Q: Which surface of the target does this binder cover?

A: The target is the bacterial nucleotide-binding protein CV_2047. The binder, an 85-residue minibinder, lies across a patch made mostly of helices and their adjoining loops, where charged and polar side chains mix with nonpolar ones. All the structures and binding effects here are computed rather than measured, so they may be mistaken.

Q: The target sequence is: MPSFDVVSEVNKVEVRNALDQANKEVSTRYDFKGSDARIEFNDKEVTLFADTEFQLDQVNDILVNKLSKRSVDVRSLDYGKLEKVSGNKVKKVLKIKEGLDSDLAKKIVKLLKDSKMKVQASIQGEAVRVSGAKRDVLQEAIALLKAEIASDLENGAPLQFNNFRD

The starting binder is: GKVRYRARTKSGEVIDVELDRGNFSEEELERFVRRIMDFLEENLDEASDEDIKHAFNILLILYRRTKNEKARKGLKVLLKILLER

Predicted structure:
């Protein structure tokens, strides 16, 4: 039975490369000299540090530029609140989104069910598997998900469609 | 600091615009957005996915800070283009 997976994956290699490039620029710019401006990160989180909120915005601007050159959608990063740390300095934690969250996966399944297309959708971990007898109906399902989920700036997410099977 | 957008088409058309993040008016923001959107719409066939994504990410950050409607409208246009390519 023809099928595909709906995922919302981030290219962690490109994110890591962008973070490394951003950190290099932060460390070499004379306007950050003597400050605590820096980026710390692991596979799940990115933390921006700076002396002031204004400087934190500058660090973020550098990061966004590097992410953009590597075609990373900034919606793949979940921006946390500005936090004060010792010495009146600031930080902001960004969480790296991995896969469809549960609410979005449920929204996708409901959207496809309500469409009355002849497809079946099931949540498979952090993905949604969509299956159906006809490939042209699967293409219509992709178009619907692009129109209703991927295009929604506020409540959607970037989507990828992969793992096509017969 | 400054928010900067730079792009060049294959035909040699260029844009290089800045917005002073620390002190900008709503008019300056809307002019910044307009210049980016005019450039991309006029050069859509030659604009790379990377140039469009860069504009999208910049406008998204500005929209999150300001809730400016011109930035929001630009974002919707850019996202539609990216999804259709």
């Amino acid at each position: 039975m023809p099928s595909f997976d709906v995922v919302s994956e981030v290219n962690k290699v490109e994110v890591r490369n962008a973070l490394d490039q951003a950190n290099k620029e932060v460390s070499t710019r004379y306007d950050f000299k003597g400050s605590d401006a820096r980026i710390e990160f692991n596979d799940k989180e990115v933390t921006l540090f700076a002396d002031t909120e204004f400087q934190l915005d500058q660090v973020n601007d550098i990061l966004v530029n590097k992410l953009s050159k590597r075609s990373v959608d900034v919606r793949s990063l979940d921006y946390g609140k500005l936090e004060k740390v010792s010495g009146n300095k600031v930080k902001k934690v960004l969480k790296i989104k991995e896969g469809l969250d549960s609410d979005l996966a449920k929204k996708i399944v409901k959207l496809l069910k309500d469409s009355k297309m002849k497809v079946q959708a099931s949540i498979q971990g952090e993905a949604v598997r969509v299956s159906g007898a006809k490939r042209d109906v699967l293409q219509e399902a992709i178009a619907l998900l692009k129109a209703e989920i991927a295009s929604d700036l506020e409540n959607g997410a970037p989507l990828q469609f992969n793992n096509f099977r017969d | 600091g400054k928010v900067r957008y730079r792009a060049r088409t294959k035909s040699g058309e260029v844009i290089d615009v800045e917005l002073d993040r620390g002190n900008f008016s709503e008019e300056e923001l809307e002019r910044f957005v307009r210049r980016i959107m005019d450039f991309l719409e006029e050069n859509l066939d030659e604009a790379s996915d990377e140039d469009i994504k860069h504009a999208f990410n910049i406008l998204l950050i500005l929209y999150r800070r300001t809730k400016n409607e011109k930035a929001r409208k630009g974002l919707k246009v850019l996202l539609k283009i990216l999804l259709e390519r």

Each design is made from the best one so far, the parent, and compared with it. What does the binder mutation N57M do?

A: N57, on the binder's second helix, hydrogen bonds to target S68 and to the backbone of V72 and V74, and also rests against V74. With methionine, predicted affinity decreases, and no reliable bound arrangement emerges. The likely reason is that methionine lacks the amide that donates and accepts those hydrogen bonds.

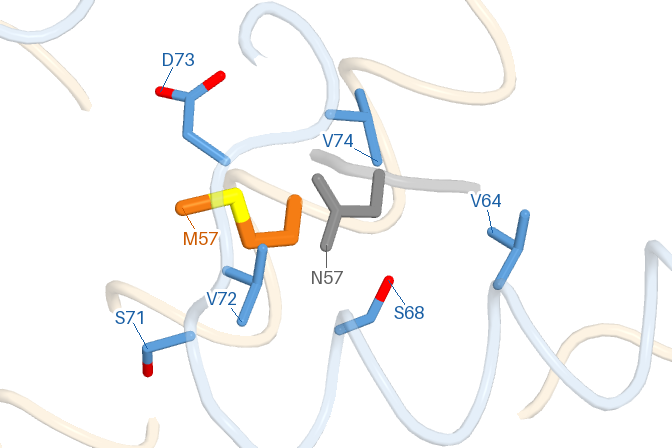
N57M is shown with the old side chain in gray, the new one in orange, and target residues including S68, V72 and V74 in blue. These views use one predicted model apiece and draw its polar contacts as dashes; a bond that most other predictions lack is treated as absent in the text.

Q: What about R21V, E50H, L79N and L83F together?

A: Binder loop residue R21 forms a salt bridge with target D61, and E50 on helix 2 grazes target S68 and K69. On helix 3, L79 lies against target R75, S151 and L153, and L83 against A150 and S151. Predicted affinity decreases, and the binder's placement becomes uncertain. Losing a charge pair and a nonpolar contact could both contribute.

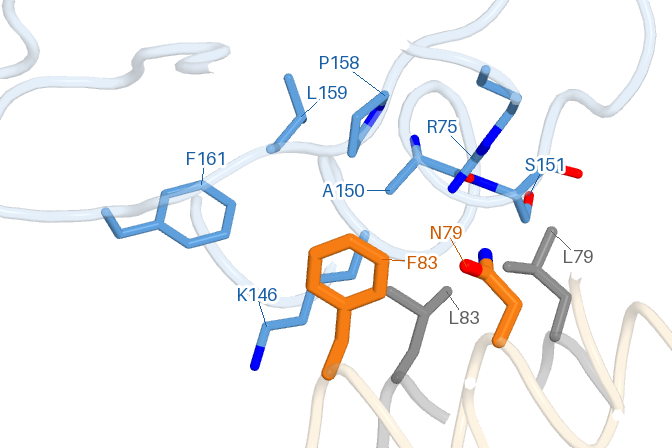
L83F and L79N are shown with target R75, K146, A150 and S151.

Q: And R21N, G22L, H54N and L79Y?

A: Besides R21 and L79, this changes loop residue G22, which skims target F54, and H54 on helix 2, which hydrogen bonds to target N65 and touches S68. There is a large decrease in predicted affinity. With no dependable model of the complex, the loss cannot be traced to one mutation.

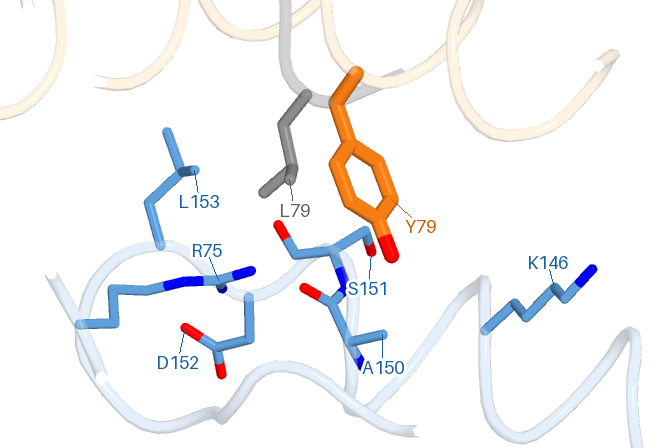
L79Y is shown with target R75, S151 and L153.

Q: Does G22S alone make a difference, given the glycine's faint contact with target F54?

A: Predicted affinity is essentially unchanged, so the parent stays. The serine makes no lasting contact with the target, which suggests that this position adds little to the interface.

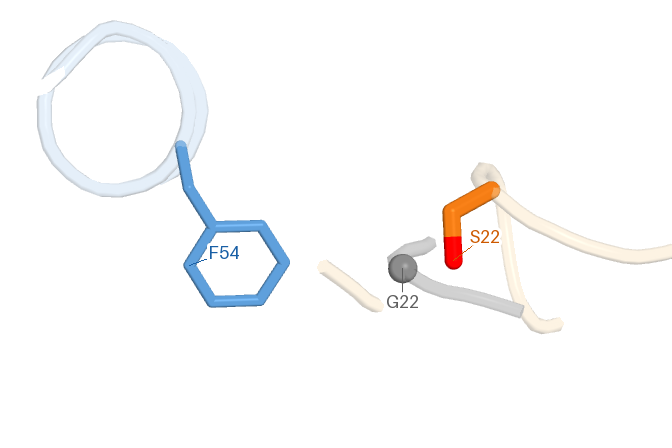
G22S is shown with target F54.

Q: What happens next door, with R21L?

A: The binder's arginine lies against two target aspartates, D57 and D61, and pairs with the latter. Leucine decreases predicted affinity and leaves the binding position unresolved. An acidic patch probably suits a long, positive side chain better than a hydrocarbon that cannot offset its charge.

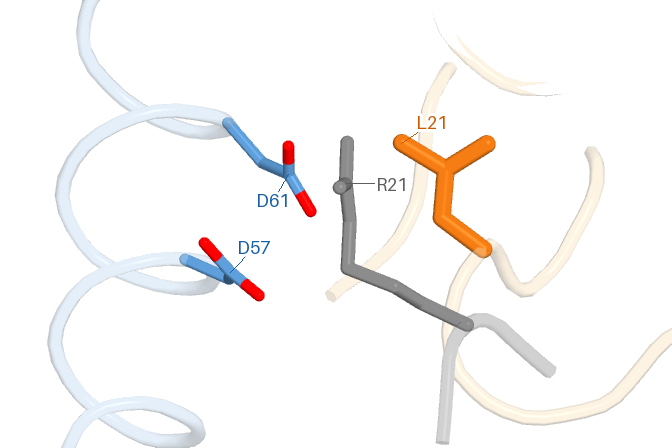
R21L is shown with target D57 and D61.

Q: Binder L60, on helix 2, sits against target V74 and R75. How does L60Y fare?

A: Predicted affinity increases greatly, and this design becomes the parent. Tyrosine touches the same two residues, while binder K53 gains contact with target D73 and binder K76 hydrogen bonds to the backbone of target S151. The broad ring may cover the valine and the arginine's long side chain more fully, seating its neighbors closer too.

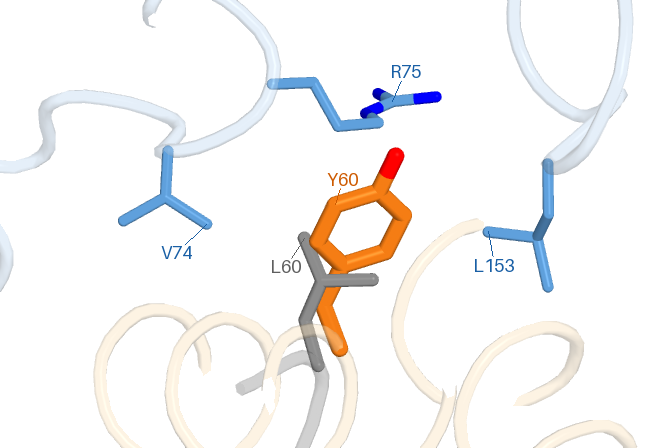
L60Y is shown with target V74, R75 and L153.

Q: With Y60 in place, what does K53Q do?

A: K53, on helix 2, touches S71 and D73 in a target loop and forms a salt bridge with D73. Glutamine increases predicted affinity and is carried forward. It gives up the salt bridge but lies along target S71, V72 and D73. Elsewhere, binder R64 meets target Y79 and binder R65 pairs with target D57. A close fit to this loop seems to matter more than positive charge.

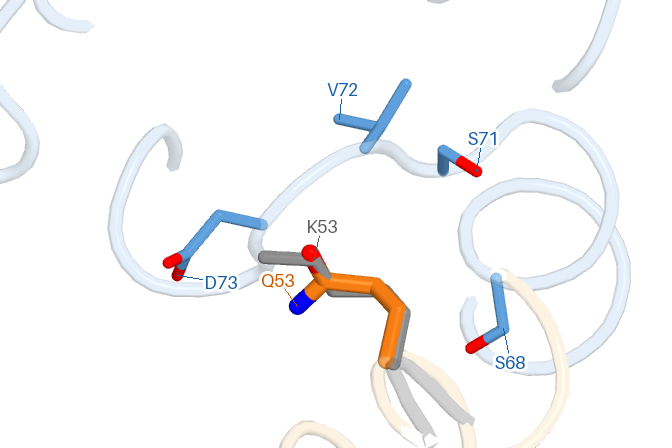
K53Q is shown with target S68, S71, V72 and D73.

Q: How about N57I, R64F, R72Y and L79I?

A: In the parent, N57 makes its hydrogen bonds, R64 touches target Y79, R72 on helix 3 brushes target L153 and E154, and L79 meets target R75 and S151. Predicted affinity decreases sharply, with no trustworthy placement of the binder. Isoleucine, like methionine, cannot replace the asparagine's hydrogen bonds, though the other mutations may share the blame.

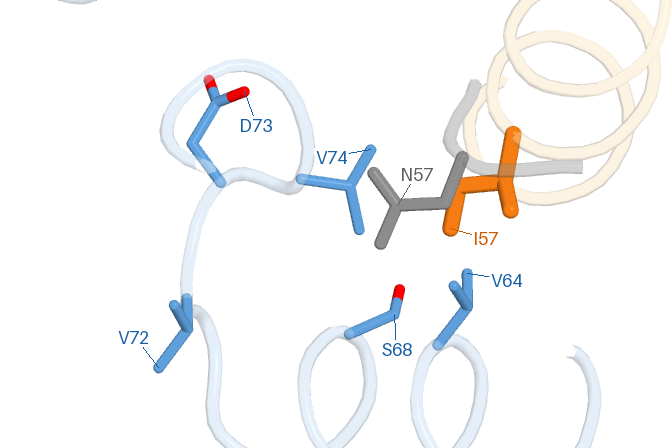
N57I is shown with target S68, V72 and V74.

Q: What comes of R21L, F39K, L62K and Y63R?

A: R21 pairs with target D61, and Y63 on helix 2 hydrogen bonds to target E154. F39 on helix 1 and L62 on helix 2 have no regular target partner. The decrease in predicted affinity is large. The binder still docks in the model, but L21, K39 and R63 make no stable contact, and K62 only grazes target D57 and D61. The lost polar interactions probably matter, and the lysines might also disturb the binder's own packing.

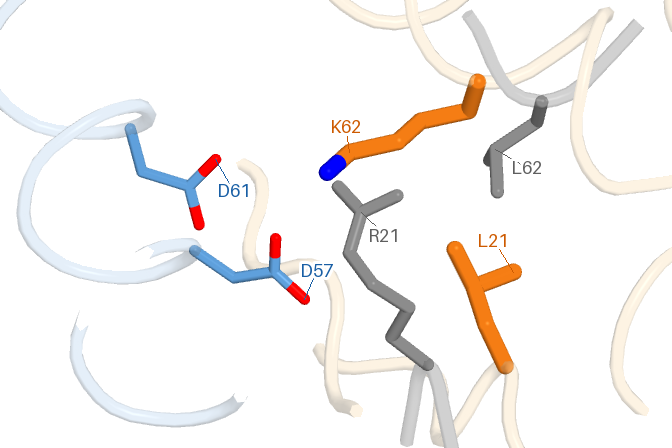
R21L and L62K are shown with target D57 and D61, with the old binder laid onto the new pose.

Q: Binder Q53 lies along target S71, V72 and D73. What if Q53N shortens it by one carbon?

A: That decreases predicted affinity. Asparagine keeps S71 and hydrogen bonds to the backbone of V72, but no longer nestles against V72 or D73, and binder R64 leaves target Y79. The new hydrogen bond apparently does not repay the lost packing.

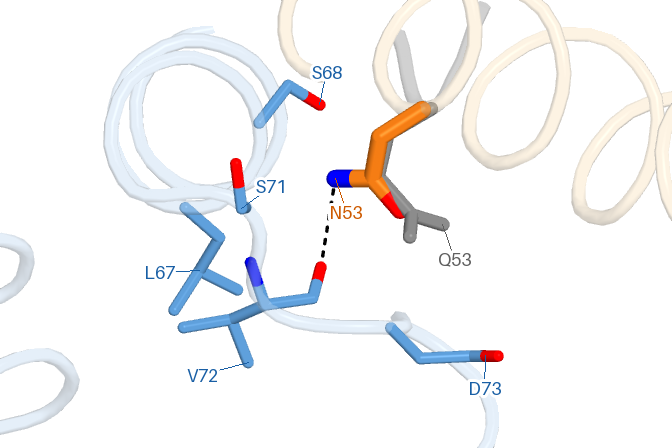
Q53N is shown with target S71, V72 and D73.

Q: And R72T, where the binder's arginine just reaches target L153 and E154?

A: Predicted affinity holds steady, and the mutation is not kept. Threonine still brushes L153, and binder K67 gains a salt bridge with target E154. The arginine appears dispensable.

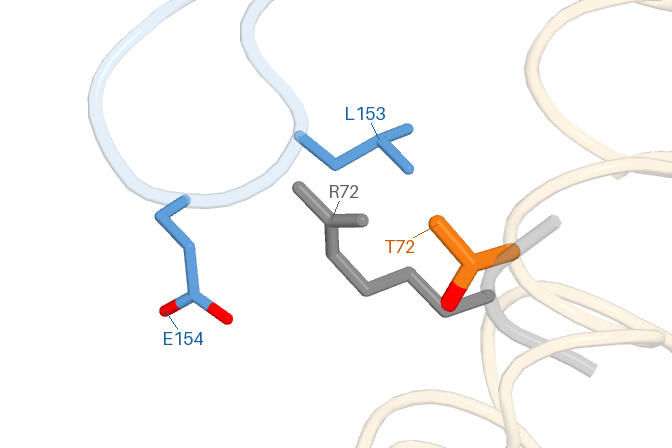
R72T is shown with target L153 and E154.

Q: What is the effect of Y60L, L62K, K73E and L83E?

A: Binder Y60 covers target V74 and R75, and L83 touches target A150, while L62 and helix 3 residue K73 make no consistent contact. Predicted affinity decreases. L60 touches target R75 and L153 but not V74, E83 skims target K146 and A150, and K62 and E73 stay off the target. Binder I61 and R64 both lose target Y79, although polar contacts form with target L153 and E154. Removing the tyrosine is a plausible cause, given its earlier effect alone.

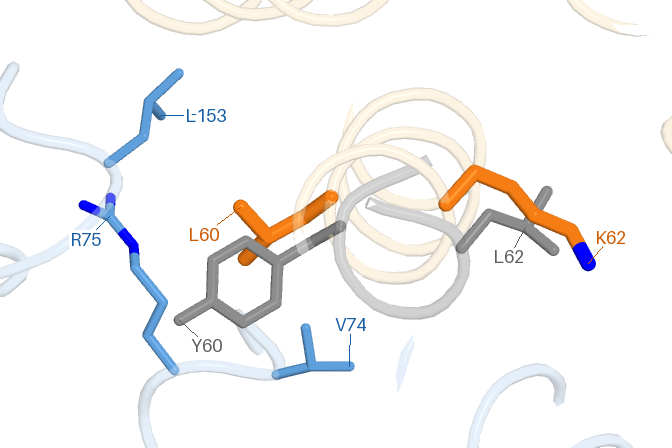
Y60L and L62K are shown with target V74, R75 and L153.

Q: What does Q53L do where the glutamine meets the target loop from S71 to D73?

A: It leaves predicted affinity about level, so Q53 stays. Leucine touches the same loop residues, though binder F56 loses target D73 and binder R64 loses target Y79. This suggests that the position needs a side chain that fills the space, and that an amide is optional.

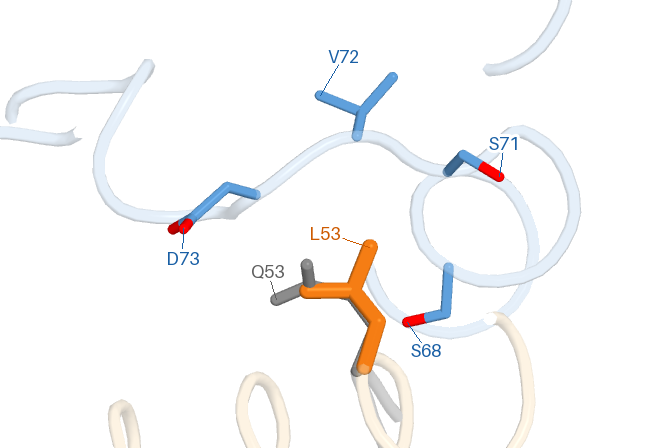
Q53L is shown with target S71, V72 and D73.

Q: How does a design with Q53E, I61K, R64F and L79Q compare?

A: Q53 lines that same loop, I61 on helix 2 contacts target V74 and Y79, R64 also meets Y79, and L79 rests on target R75 and S151. Predicted affinity decreases steeply, and the complex cannot be modelled with confidence. Glutamate may repel target D73, and lysine and glutamine put polar groups at nonpolar contacts, but these effects cannot be separated.

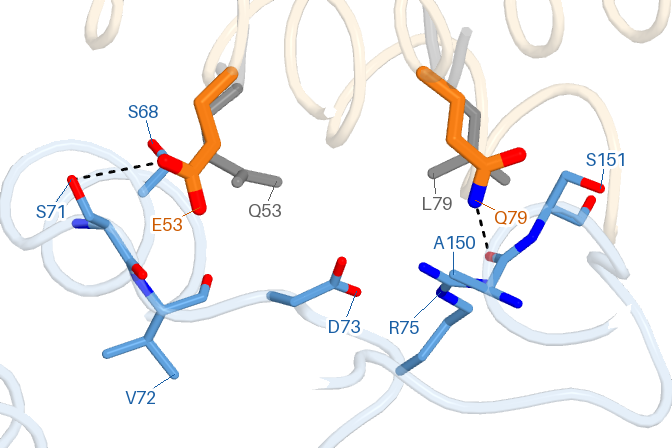
Q53E and L79Q are shown with target S71, D73, R75 and S151.

Q: The binder's first residue lightly touches target F54 and Q58. What about G1H?

A: There is no appreciable change in predicted affinity, and the parent stands. Histidine settles against F54 and Q58 and hydrogen bonds to target D61, while binder R21 gains a salt bridge with target D57. The contacts do not explain why these additions bring no benefit.

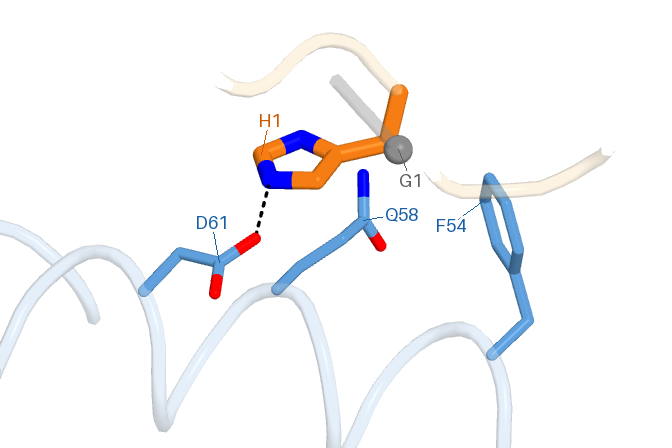
G1H is shown with target F54, Q58 and D61.

Q: And L75V, on helix 3, where the leucine leans on target L153?

A: Predicted affinity stays much the same, and leucine is retained. Valine still reaches L153. Binder H54 gains contact with target N65, while binder I61 and R64 lose target Y79. A smaller nonpolar side chain seems sufficient here.

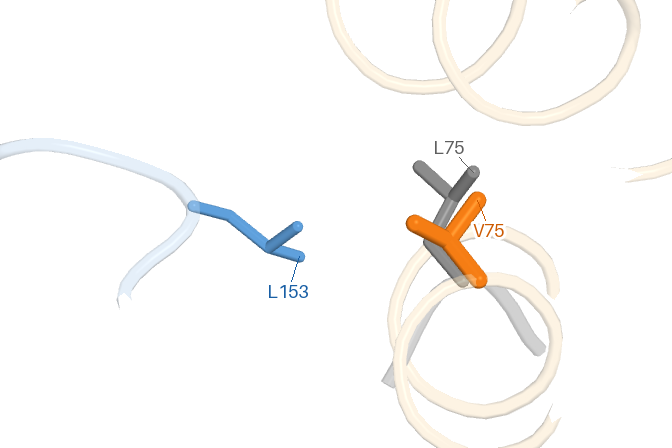
L75V is shown with target L153.

Q: What follows from H54Y, R64A, L75M and L79M?

A: Binder H54 touches target S68, R64 touches Y79, L75 touches L153, and L79 touches R75 and S151. The combination decreases predicted affinity. Y54 adds a hydrogen bond to target N65 and M75 keeps L153, but A64 is out of contact, M79 retains only S151, and binder F56 loses target D73. The lost packing may outweigh the gains.

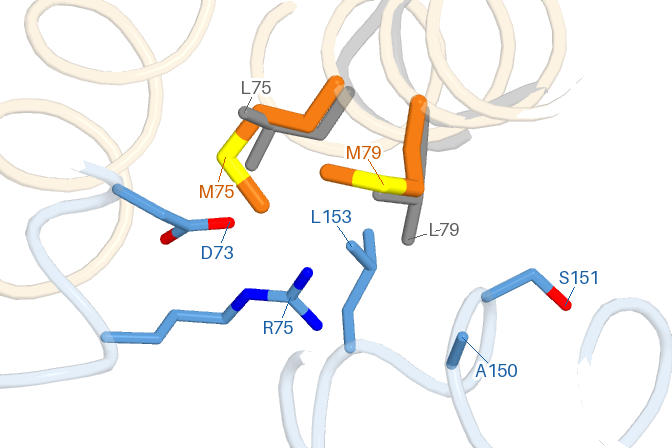
L79M and L75M are shown with target R75, S151 and L153.

Q: What about L40I, D49I, G74A and L83E?

A: Binder L40, D49 and G74, on helices 1, 2 and 3 respectively, have no persistent target contact, and L83 rests on target A150. Predicted affinity increases, making this design the parent. I40 and A74 remain off the interface, I49 grazes target S71, and E83 lies against target K146. Binder K67 pairs with target E154, and binder I61 shifts from target Y79 to V64. Glutamate may suit the nearby lysine, and alanine generally steadies a helix better than glycine, but no single mutation can be credited. L83E also appears in an earlier design whose predicted affinity decreases.

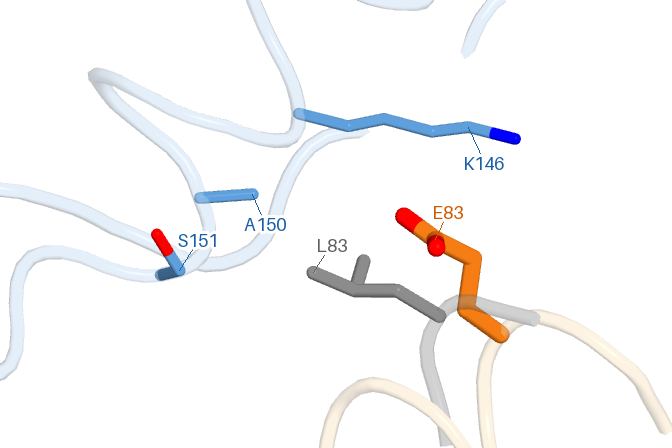
L83E is shown with target K146, A150 and S151.

Q: Which design is best overall?

A: The one just described, which carries L40I, D49I, K53Q, L60Y, G74A and L83E. Its predicted affinity is far above that of the starting binder, and its interface is modelled with confidence.

Its sequence is: GKVRYRARTKSGEVIDVELDRGNFSEEELERFVRRIMDFIEENLDEASIEDIQHAFNILYILYRRTKNEKARKALKVLLKILEER

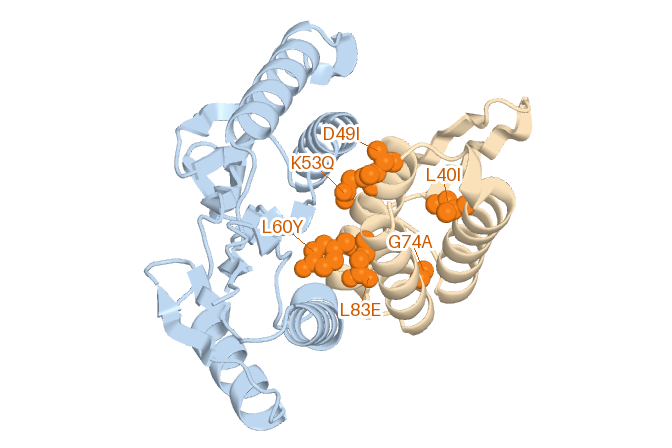
The whole final complex is shown with the target in pale blue, the binder in pale orange, and side chains that differ from the start as orange spheres.

Q: So what does this target want from a binder?

A: The predictions favor a helix laid along the target stretch from S68 to R75. On that helix, they favor asparagine at binder position 57 to hydrogen bond to target S68 and the nearby backbone, and tyrosine at 60 to cover target V74 and R75. At 53, glutamine or leucine fits the target loop from S71 to D73. Binder F56 also lies against target D73, R75 and L153, though no design tests it.

Around that center, they favor arginine at binder position 21, facing target D57 and D61. The best design also meets target E154 with Y63 and K67, target R75 and S151 with L79, and target K146 with E83, but support for these comes only from contacts and combined mutations. Leucine or valine at binder position 75 serves against target L153.

The predictions argue against nonpolar replacements for binder N57 or R21, leucine in place of Y60, and asparagine or lysine at 53. Designs that put lysine at the nonpolar binder positions 39, 61 or 62 also lose predicted affinity, although always alongside other mutations.